# A nanobody against bacterial DXP synthase: side chains at a loop-and-helix site

An aspartate in a loop close to the start of the target chain gives this site its character. It is an exposed negative charge, and in the starting design an arginine of the nanobody paired with it. The target is bacterial 1-deoxy-D-xylulose-5-phosphate synthase, which catalyses the first step of the methylerythritol phosphate route to isoprenoids; the chain used here may be only one domain of it.

Target sequence: MTKLRDGNDVAIFGSGIMVSKALEAAKALELEGISVRVLNISTIKPLDREAVIRYASGVDAIVTAEEHTIIGGIGSAVVEALRGVSHAPVEFVGVPDTFGISAEGYGELLTHFKLTSEEVARTVRTLLKGDKK

Starting nanobody: QVQLVESGGGLVQPGGSLRLSCAASGFTFPYIYFNWYRQVPGQGLEWVTSILNDRNINYADSVKGRFTVSRDNPKSTVSLQMNSLKPEDTGVYYCMARRIGGSGNLHWGQGTQVTVSS

The two are predicted to dock like this:
């Protein structure tokens, strides 16, 4: 696991193409005064639990971003690594389990499932705001 | 402590104008970063504009040239002048404030509804 960007408001754990989307989101959020930590997860087996805990600490929101289904991906692995640890709320950006649409190209697939820097940023903002409940 | 209250929302026709206000209280320092966001039901927050200080202002591409943000530090008020409104501008508008140099200090208002409908 590699830290690609330092930040104190949000931690984004990304894999694959979504690392670049997370970095784009981080640059946009910086213009809003939101500092974003970005981690690249290249290996889930084994996932470095101590690194997850360390890089997830000291933030108000945690986002995972992956280009595959969020079930059984880095989102699940990060939440499992944080089990029993006090941490900020976690949200996931990835392909929903109900995928059944064929796409003509990889870029079109990413846009269809909102695997974009805009959706990463929107997820961050919503999580930082929190809902009253 | 810190409170943010938005006002000025309403129903307006396309091409119309509205002026939103965000009244902030409980801030003791002049260096406060302000943002406006908007939210369409069922979607996340979209960034609209930021004002870091009186010389550092940024806008989303979708609102450049139509929206103008300003702040009055003595009155602790931020305003958003919205001109040439489009149906796509419909949503709940939130102001957010943050002290420069801190973490965990994001403060949000309750929101004000803007509806642009023909």
């Amino acid at each position: 696991m590699t830290k690609l960007r330092d930040g104190n408001d949000v931690a984004i754990f990304g894999s694959g193409i979504m690392v670049s989307k997370a970095l784009e989101a981080a640059k946009a959020l910086e213009l809003e005064g939101i500092s974003v930590r970005v981690l690249n997860i290249s290996t889930i087996k084994p996932l470095d639990r101590e690194a997850v805990i360390r890089y997830a600490s000291g933030v108000d929101a945690i986002v995972t971003a992956e280009e595959h289904t969020i079930i059984g991906g880095i989102g699940s692995a990060v939440v499992e690594a944080l089990r029993g640890v006090s941490h900020a709320p976690v949200e996931f950006v990835g392909v929903p389990d109900t995928f059944g649409i064929s796409a003509e190209g990889y870029g079109e697939l990413l846009t269809h499932f909102k695997l974009t820097s805009e959706e990463v940023a929107r997820t961050v903002r919503t999580l930082l705001k929190g809902d009253k409940k | 402590q810190v409170q943010l209250v938005e006002s000025g929302g309403g129903l307006v026709q396309p091409g119309g104008s509205l002026r939103l206000s965000c009244a902030a209280s409980g801030f003791t320092f002049p260096y406060i970063y302000f943002n406006w966001y908007r939210q369409v039901p069922g979607q996340g927050l979209e960034w609209v504009t930021s004002i870091l200080n009186d010389r550092n202002i940024n806008y989303a591409d979708s609102v450049k040239g139509r929206f103008t943000v300003s702040r009055d530090n003595p009155k602790s008020t931020v305003s958003l002048q919205m001109n040439s409104l489009k149906p796509e501008d419909t949503g709940v508008y939130y102001c957010m404030a943050r002290r420069i140099g801190g973490s965990g200090n994001l403060h949000w208002g309750q929101g004000t509804q803007v509806t642009v409908s023909s």

Residues are numbered sequentially along each chain, not by an antibody scheme. All edits are in the nanobody. No binding was measured for any design described here: the structures and the outcomes are both computed, and whether any of these proteins really binds is unknown.

The aspartate is D9. Around it lie the target's loop residues G33, I34 and D60, and its helix residues L31, E32, R122, R125, T126, L128 and K129. In the starting design, the nanobody's R98 formed a salt bridge with D9, and L106 rested on L128. CDR1 and CDR2 faced L31, E32 and G33, while framework residues Y37, L45, W47, Y94 and W108 covered much of the helical surface.

## The L31–G33 edge, facing CDR1 and CDR2

The first variant carried Y33N. In the starting design, Y33 of CDR1 lay against the target's G33. The edit was superior by the score, and N33 was carried forward in the current lead. The asparagine only grazed G33, and M96 lost its contact with I34. In CDR2, however, S50 now also touched E32, and N58 gained contact with L31, including a hydrogen bond to its backbone. A likely reason is that the smaller side chain let CDR2 settle closer to the target.

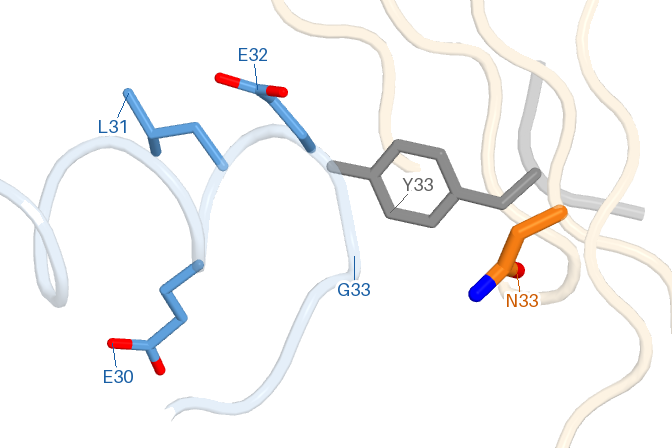
Close-up of Y33N with the target's E30, L31, E32 and G33; the old side chain is gray, the new one orange and the target's residues blue. Throughout, dashed lines are the polar contacts of just the one model drawn; the discussion ignores those that don't recur across predictions.

Next came L52I, also in CDR2. L52 made light contact with the target's L31, E32 and G33. Predicted affinity decreased, so L52 stayed. The isoleucine kept none of those contacts. N33 gained a hydrogen bond to the backbone of E32, but N58 lost its bond to L31, S50 moved off E32, and R98 packed less closely around D9. Leucine and isoleucine are equally greasy, so the difference probably lies in shape.

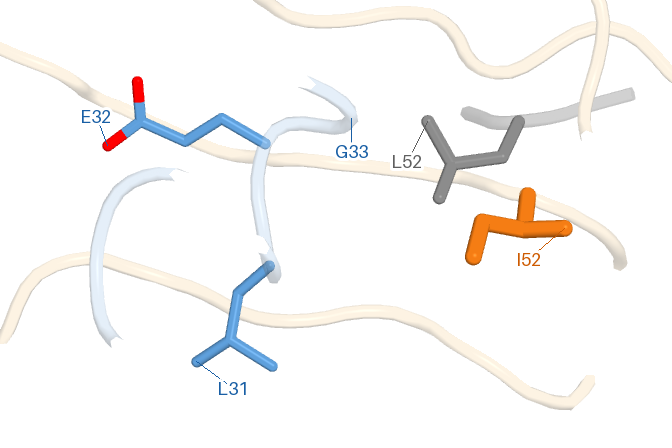
Close-up of L52I with the target's L31, E32 and G33.

The N35K/S50N variant changed two polar residues. N35 in CDR1 touched E32 and hydrogen-bonded to its backbone; S50 in CDR2 touched E32 and hydrogen-bonded to the backbone of L31. Computed binding went down sharply, and both edits were dropped. The model gave no trustworthy placement for this variant, so its contacts cannot be read. Two larger side chains had replaced smaller ones at a close-fitting edge, which may have disturbed the fit, but the pair does not show which edit did the harm.

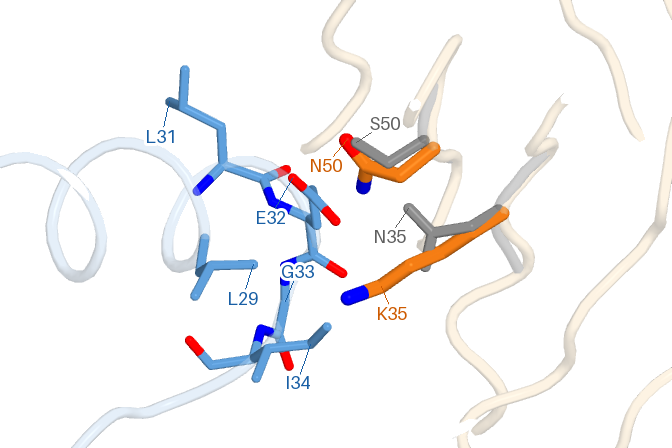
Close-up of N35K and S50N laid onto the earlier design's pose, with the target's L29, L31, E32, G33 and I34.

N58V tested the neighbouring CDR2 position alone. N58 lay on L31 and hydrogen-bonded to its backbone. By the score the variant was far inferior, and N58 was retained. The valine had only a faint contact with L31. Its side chain cannot form hydrogen bonds, so the loss of that bond is the probable cause.

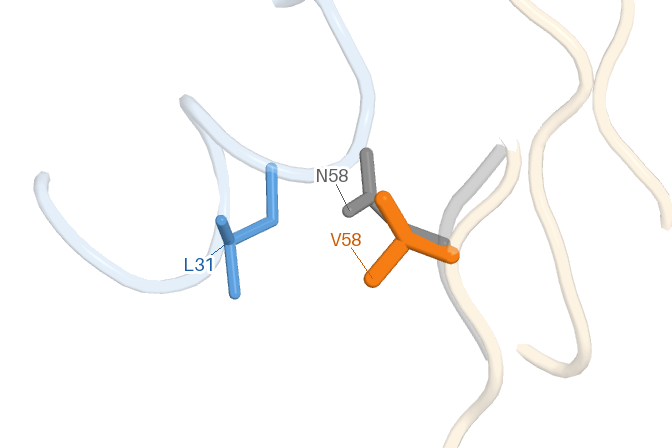
Close-up of N58V with the target's L31.

## The D9, D60 and L128 side, facing CDR3

R98K/L106V moved to CDR3. R98 packed against D9 and held it in a salt bridge, while L106 lay on D60 and L128. Computed binding went up, and both edits joined the current lead. K98 preserved the contact and the salt bridge, as another positively charged residue could. V106, being smaller, touched D60 and L128 only lightly, and S50 lost its contact with E32. These contacts do not explain the gain, nor can it be assigned to either edit.

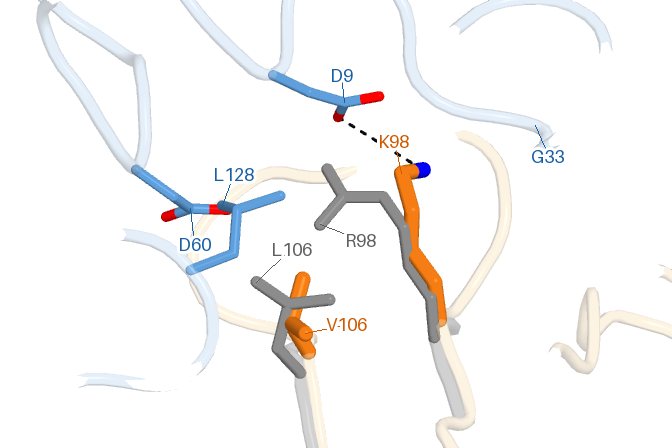
Close-up of R98K and L106V with the target's D9, G33, D60 and L128.

The N56T/R99A/V106F variant followed. In the current lead, N56 of CDR2 and R99 of CDR3 had no lasting contact with the target, and V106 touched D60 and L128 weakly. Predicted affinity increased again, and all three edits were kept. T56 and A99 were as remote from the target as the residues they replaced. F106, by contrast, reached D9, I34, D60 and L128 together. K98 packed less against D9 but kept its salt bridge. The broad aromatic ring is the likeliest source of the gain, though the three edits were never separated.

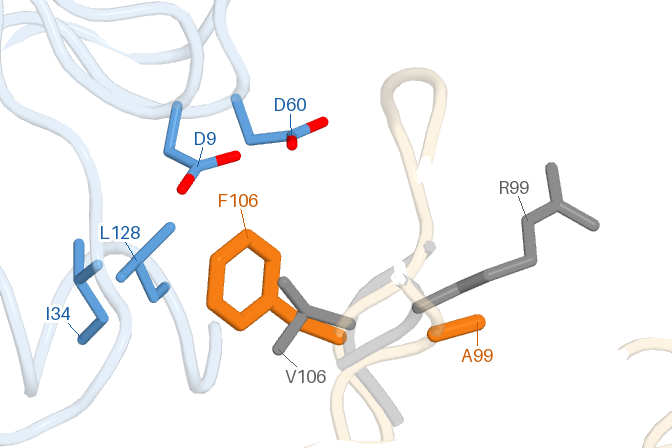
Close-up of V106F and R99A with the target's D9, I34, D60 and L128.

## CDR2 against L31 and G33

S50M/L52W/N58S altered three CDR2 residues at once. S50 hydrogen-bonded to the backbone of L31, L52 now rested on G33, and N58 both touched L31 and hydrogen-bonded to its backbone. The variant was inferior by a wide margin, and none of its edits was kept. Again the model offered no reliable placement, so no new contacts can be described. Methionine and tryptophan both add bulk where the loop lies close to the target, which may be part of the trouble, but the individual effects remain unknown.

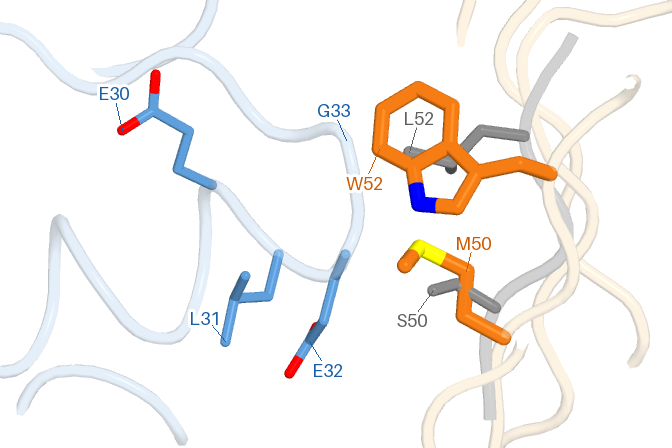
Close-up of S50M and L52W with the target's E30, L31, E32 and G33.

L52I returned in new company, as L52I/S103E/G104K. L52 rested on G33, S103 of CDR3 had no lasting contact, and G104 brushed D60. Predicted affinity was essentially unchanged, and the current lead stayed as it was. I52 now sat against both L31 and G33. E103 made no contact, and neither did K104, despite a charge opposite to that of D60. L45 gained a hydrogen bond from its own backbone to R125, while N35 no longer packed against E32. These small exchanges may have offset one another. They also show that the penalty seen earlier for I52 did not carry over to this combination.

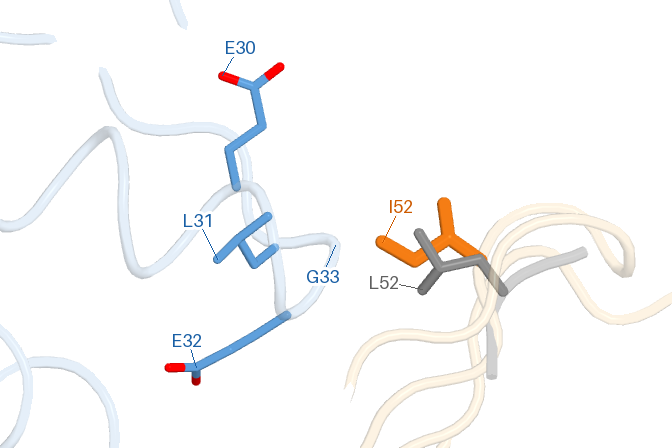
Close-up of L52I with the target's E30, L31, E32 and G33.

S50F isolated the serine position. S50 supplied a hydrogen bond to the backbone of L31. Computed binding fell heavily, so the serine remained. F50 did lie on L31, but the serine's hydrogen bond was gone, W47 lost its contact with L31, and N58 lost both its contact and its bond there. The large ring probably crowded out its neighbours, costing more than its own greasy contact returned.

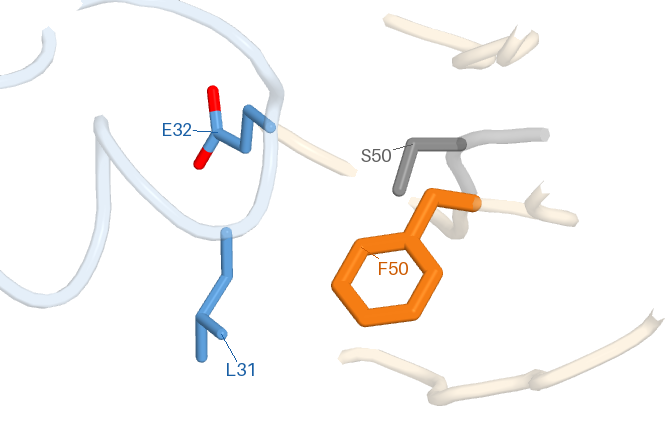
Close-up of S50F with the target's L31 and E32.

S50I/S103D/F106L joined the same CDR2 position to two in CDR3. S50 held the backbone of L31, S103 was free of the target, and F106 spanned D9, I34, D60 and L128. By the score, this variant was far inferior to the current lead, which was left unaltered. I50 touched E32 but could not replace the serine's hydrogen bond. N58 lost its bond to L31, W47 left L31, and N35 left E32. L106 reached only L128, and D103 reached nothing. L45 did gain a backbone hydrogen bond to R125. Lost polar contact in CDR2 and lost coverage in CDR3 could both have contributed; their shares cannot be separated.

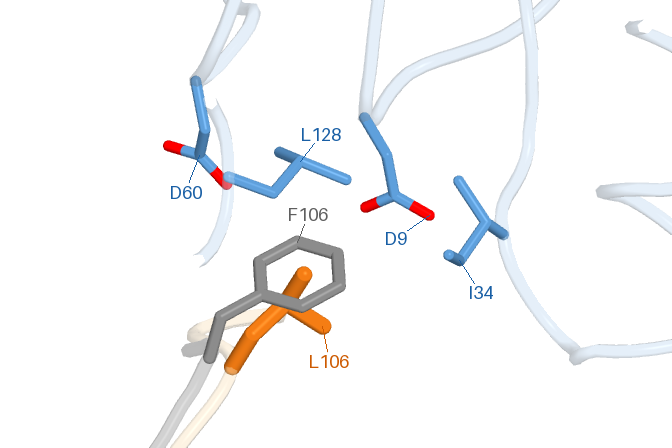
Close-up of F106L with the target's D9, I34, D60 and L128.

## The greasy patch at I34 and L128

M96Y changed a CDR3 residue that made slight contact with I34. Predicted affinity decreased greatly, and M96 was kept. Y96 made faint contact with both I34 and L128, so the edit itself brought a little more touch. Elsewhere, F106 lost I34 and W47 lost L31. The bulkier tyrosine may have pushed these better-placed aromatic residues aside.

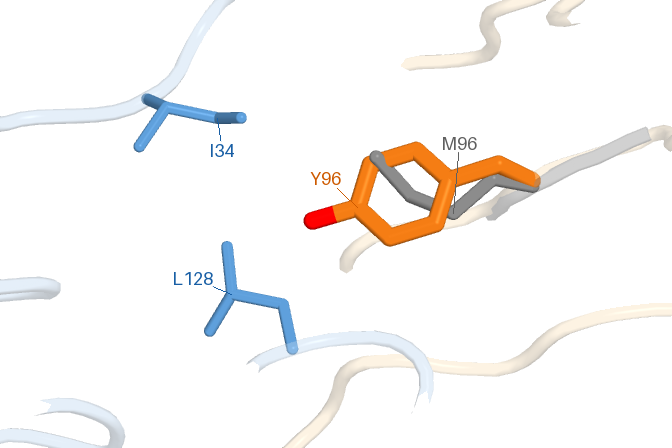
Close-up of M96Y with the target's I34 and L128.

In G104S/F106R, G104 began with a slight contact to D60, and F106 with its broad footing on D9, I34, D60 and L128. The variant proved inferior by the score, and neither edit was taken up. S104 made no contact. R106 formed salt bridges with both D9 and D60 and still lay on L128, but K98 lost its own salt bridge with D9. Y37 also withdrew from E32, and W108 lost its hydrogen bond to the backbone of L128, although W47 gained contact with R125. Two positive residues probably competed for D9, so the new charge pairs were not pure gain.

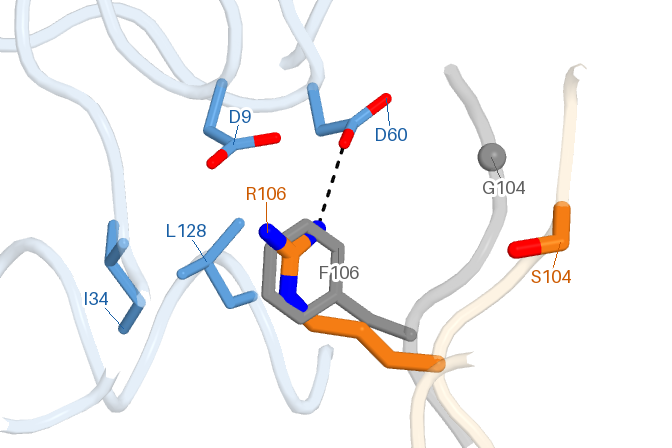
Close-up of G104S and F106R with the target's D9, I34, D60 and L128.

F106Q tested the phenylalanine position alone, starting from the same four contacts. Computed binding went down, and F106 stayed in the current lead. Q106 hydrogen-bonded to D60 and kept L128, but lost D9 and I34. K98 packed against D9 once more, while W47 lost L31. The likely reason is that a polar, non-aromatic side chain covered the greasy part of the patch less well, and one hydrogen bond did not make up for it.

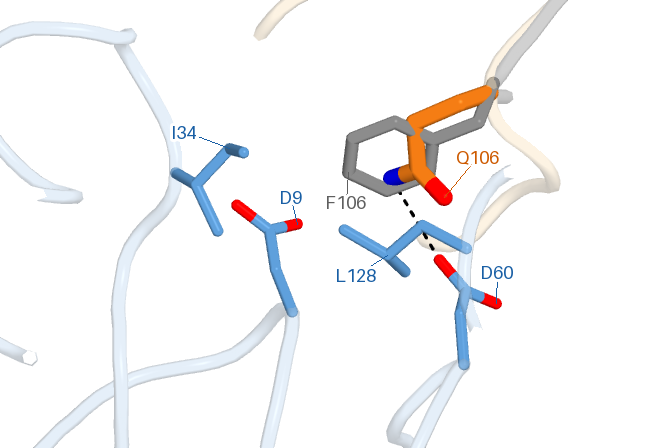
Close-up of F106Q with the target's D9, I34, D60 and L128.

## The serine of CDR2 and the tip of CDR3

S50N/S103K paired a modest enlargement in CDR2 with a new charge in CDR3. S50 hydrogen-bonded to the backbone of L31; S103 touched nothing. Predicted affinity decreased, and both serines were retained. N50 kept the bond to L31, K103 found contact with the target's N8, and L45 gained a backbone hydrogen bond to R125. Even so, N58 lost its bond to L31. The slightly larger N50 may have shifted its neighbour, though the part played by K103 is unresolved.

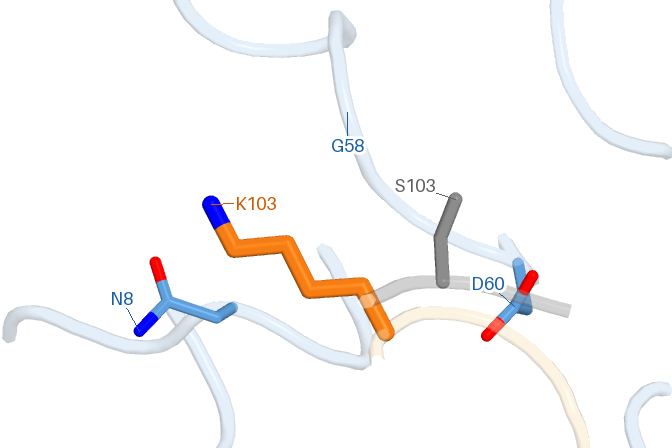
Close-up of S103K with the target's N8, G58 and D60.

S50Q/L52P/N105S began from S50 bonded to the backbone of L31, L52 resting on G33, and N105 of CDR3 brushing D60. It was inferior to the current lead by the score, and all three edits were left out. Q50 hydrogen-bonded to the backbone of E32 instead of L31, P52 lost G33, and S105 touched D60 as lightly as before. L45 gained its backbone bond to R125, but N35 left E32, W47 left L31, and N58 lost its hydrogen bond. A longer residue at 50 and a rigid proline at 52 both plausibly upset the loop.

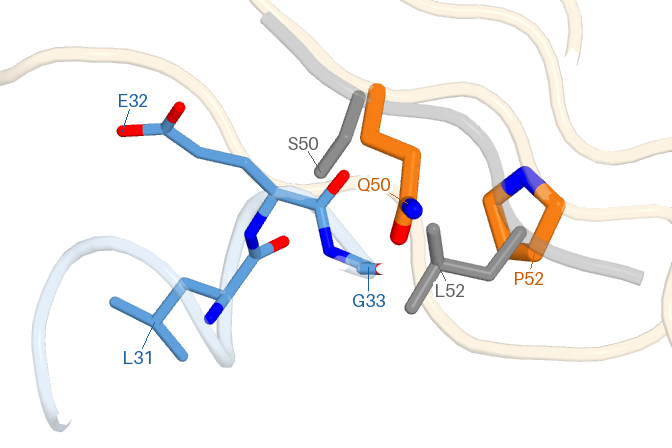
Close-up of S50Q and L52P with the target's L31, E32 and G33.

S50K again changed the serine alone, with its hydrogen bond to the backbone of L31 as the starting point. Computed binding dropped severely, and S50 held its place. K50 actually kept that bond, and L45 gained one from its backbone to R125. The losses were next door: N35 no longer packed on E32, W47 left L31, and N58 lost its bond. The long side chain probably displaced these residues, and its positive charge near E32 brought no visible salt bridge.

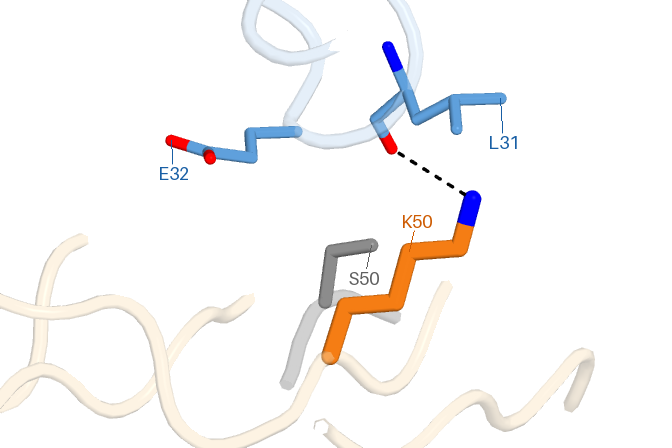
Close-up of S50K with the target's L31 and E32.

## The charge facing D9

F29S/K98R combined a CDR1 residue that had no lasting contact with the lysine holding D9 in a salt bridge. The variant scored level with the current lead, which was not replaced. S29 remained out of contact, and R98 formed the same salt bridge with D9. Lysine and arginine are both positively charged, which may be why the exchange made so little difference.

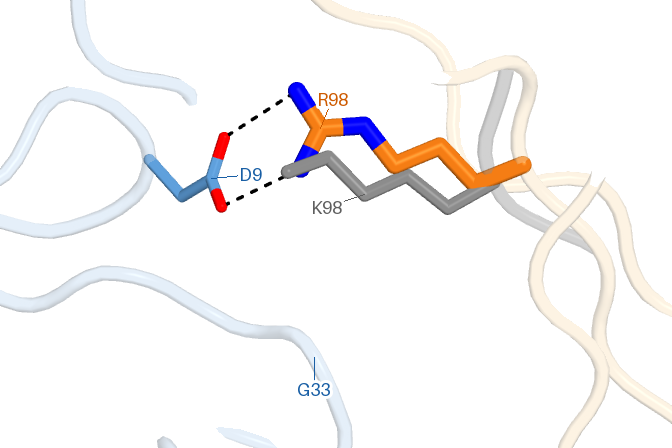
Close-up of K98R with the target's D9 and G33.

## The best design

The best design was therefore the one that emerged from N56T/R99A/V106F. Relative to the start it carries Y33N, N56T, R99A, R98K and L106F, the last reached by way of valine. Its predicted affinity was far above that of the starting design, and its modelled interface was confident.

Best nanobody: QVQLVESGGGLVQPGGSLRLSCAASGFTFPYINFNWYRQVPGQGLEWVTSILNDRTINYADSVKGRFTVSRDNPKSTVSLQMNSLKPEDTGVYYCMAKAIGGSGNFHWGQGTQVTVSS

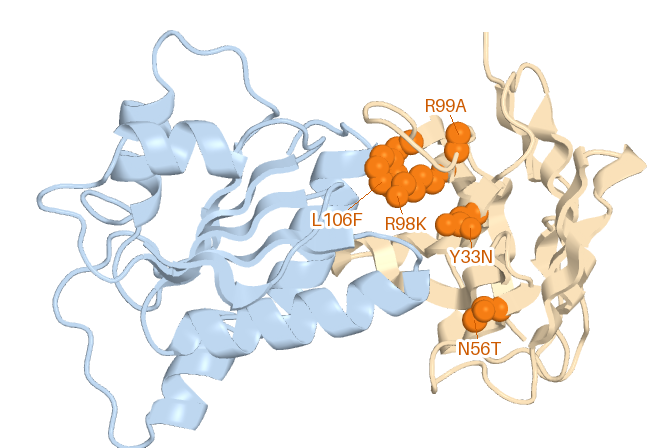
The whole final complex, with the target in pale blue, the binder in pale orange and the side chains that differ from the start as orange spheres.

## What this target wants from a binder

At the L31–G33 edge, the predictions favor small or medium polar side chains that hydrogen-bond to the target's backbone. S50 is the clearest case. Every replacement tried there, alone or in company, scored lower, and wherever the pose was readable, N58 lost its bond to L31. Even N50 and K50, which kept the serine's own bond, fell short. N58 should stay: valine alone was costly. N35 serves E32, but its only edit was paired, so the need for asparagine is less certain. At 33, asparagine was favored over tyrosine. L52 is best left alone, although isoleucine was tolerated in one combination.

Facing D9, the predictions favor a positive charge at 98, with lysine and arginine looking interchangeable. Position 106 favors a broad aromatic residue reaching D9, I34, D60 and L128. Glutamine alone was worse there; arginine and leucine also lost ground, but alongside other edits. M96 should not be enlarged to tyrosine.

Framework residues Y37, L45, W47, Y94 and W108 carry much of the remaining contact and were never edited, so the advice is to protect their placement. The main thing to avoid is bulk at 50 or 96 that dislodges well-placed neighbours. A new contact, or even a new salt bridge, is not enough if it costs the contacts around it.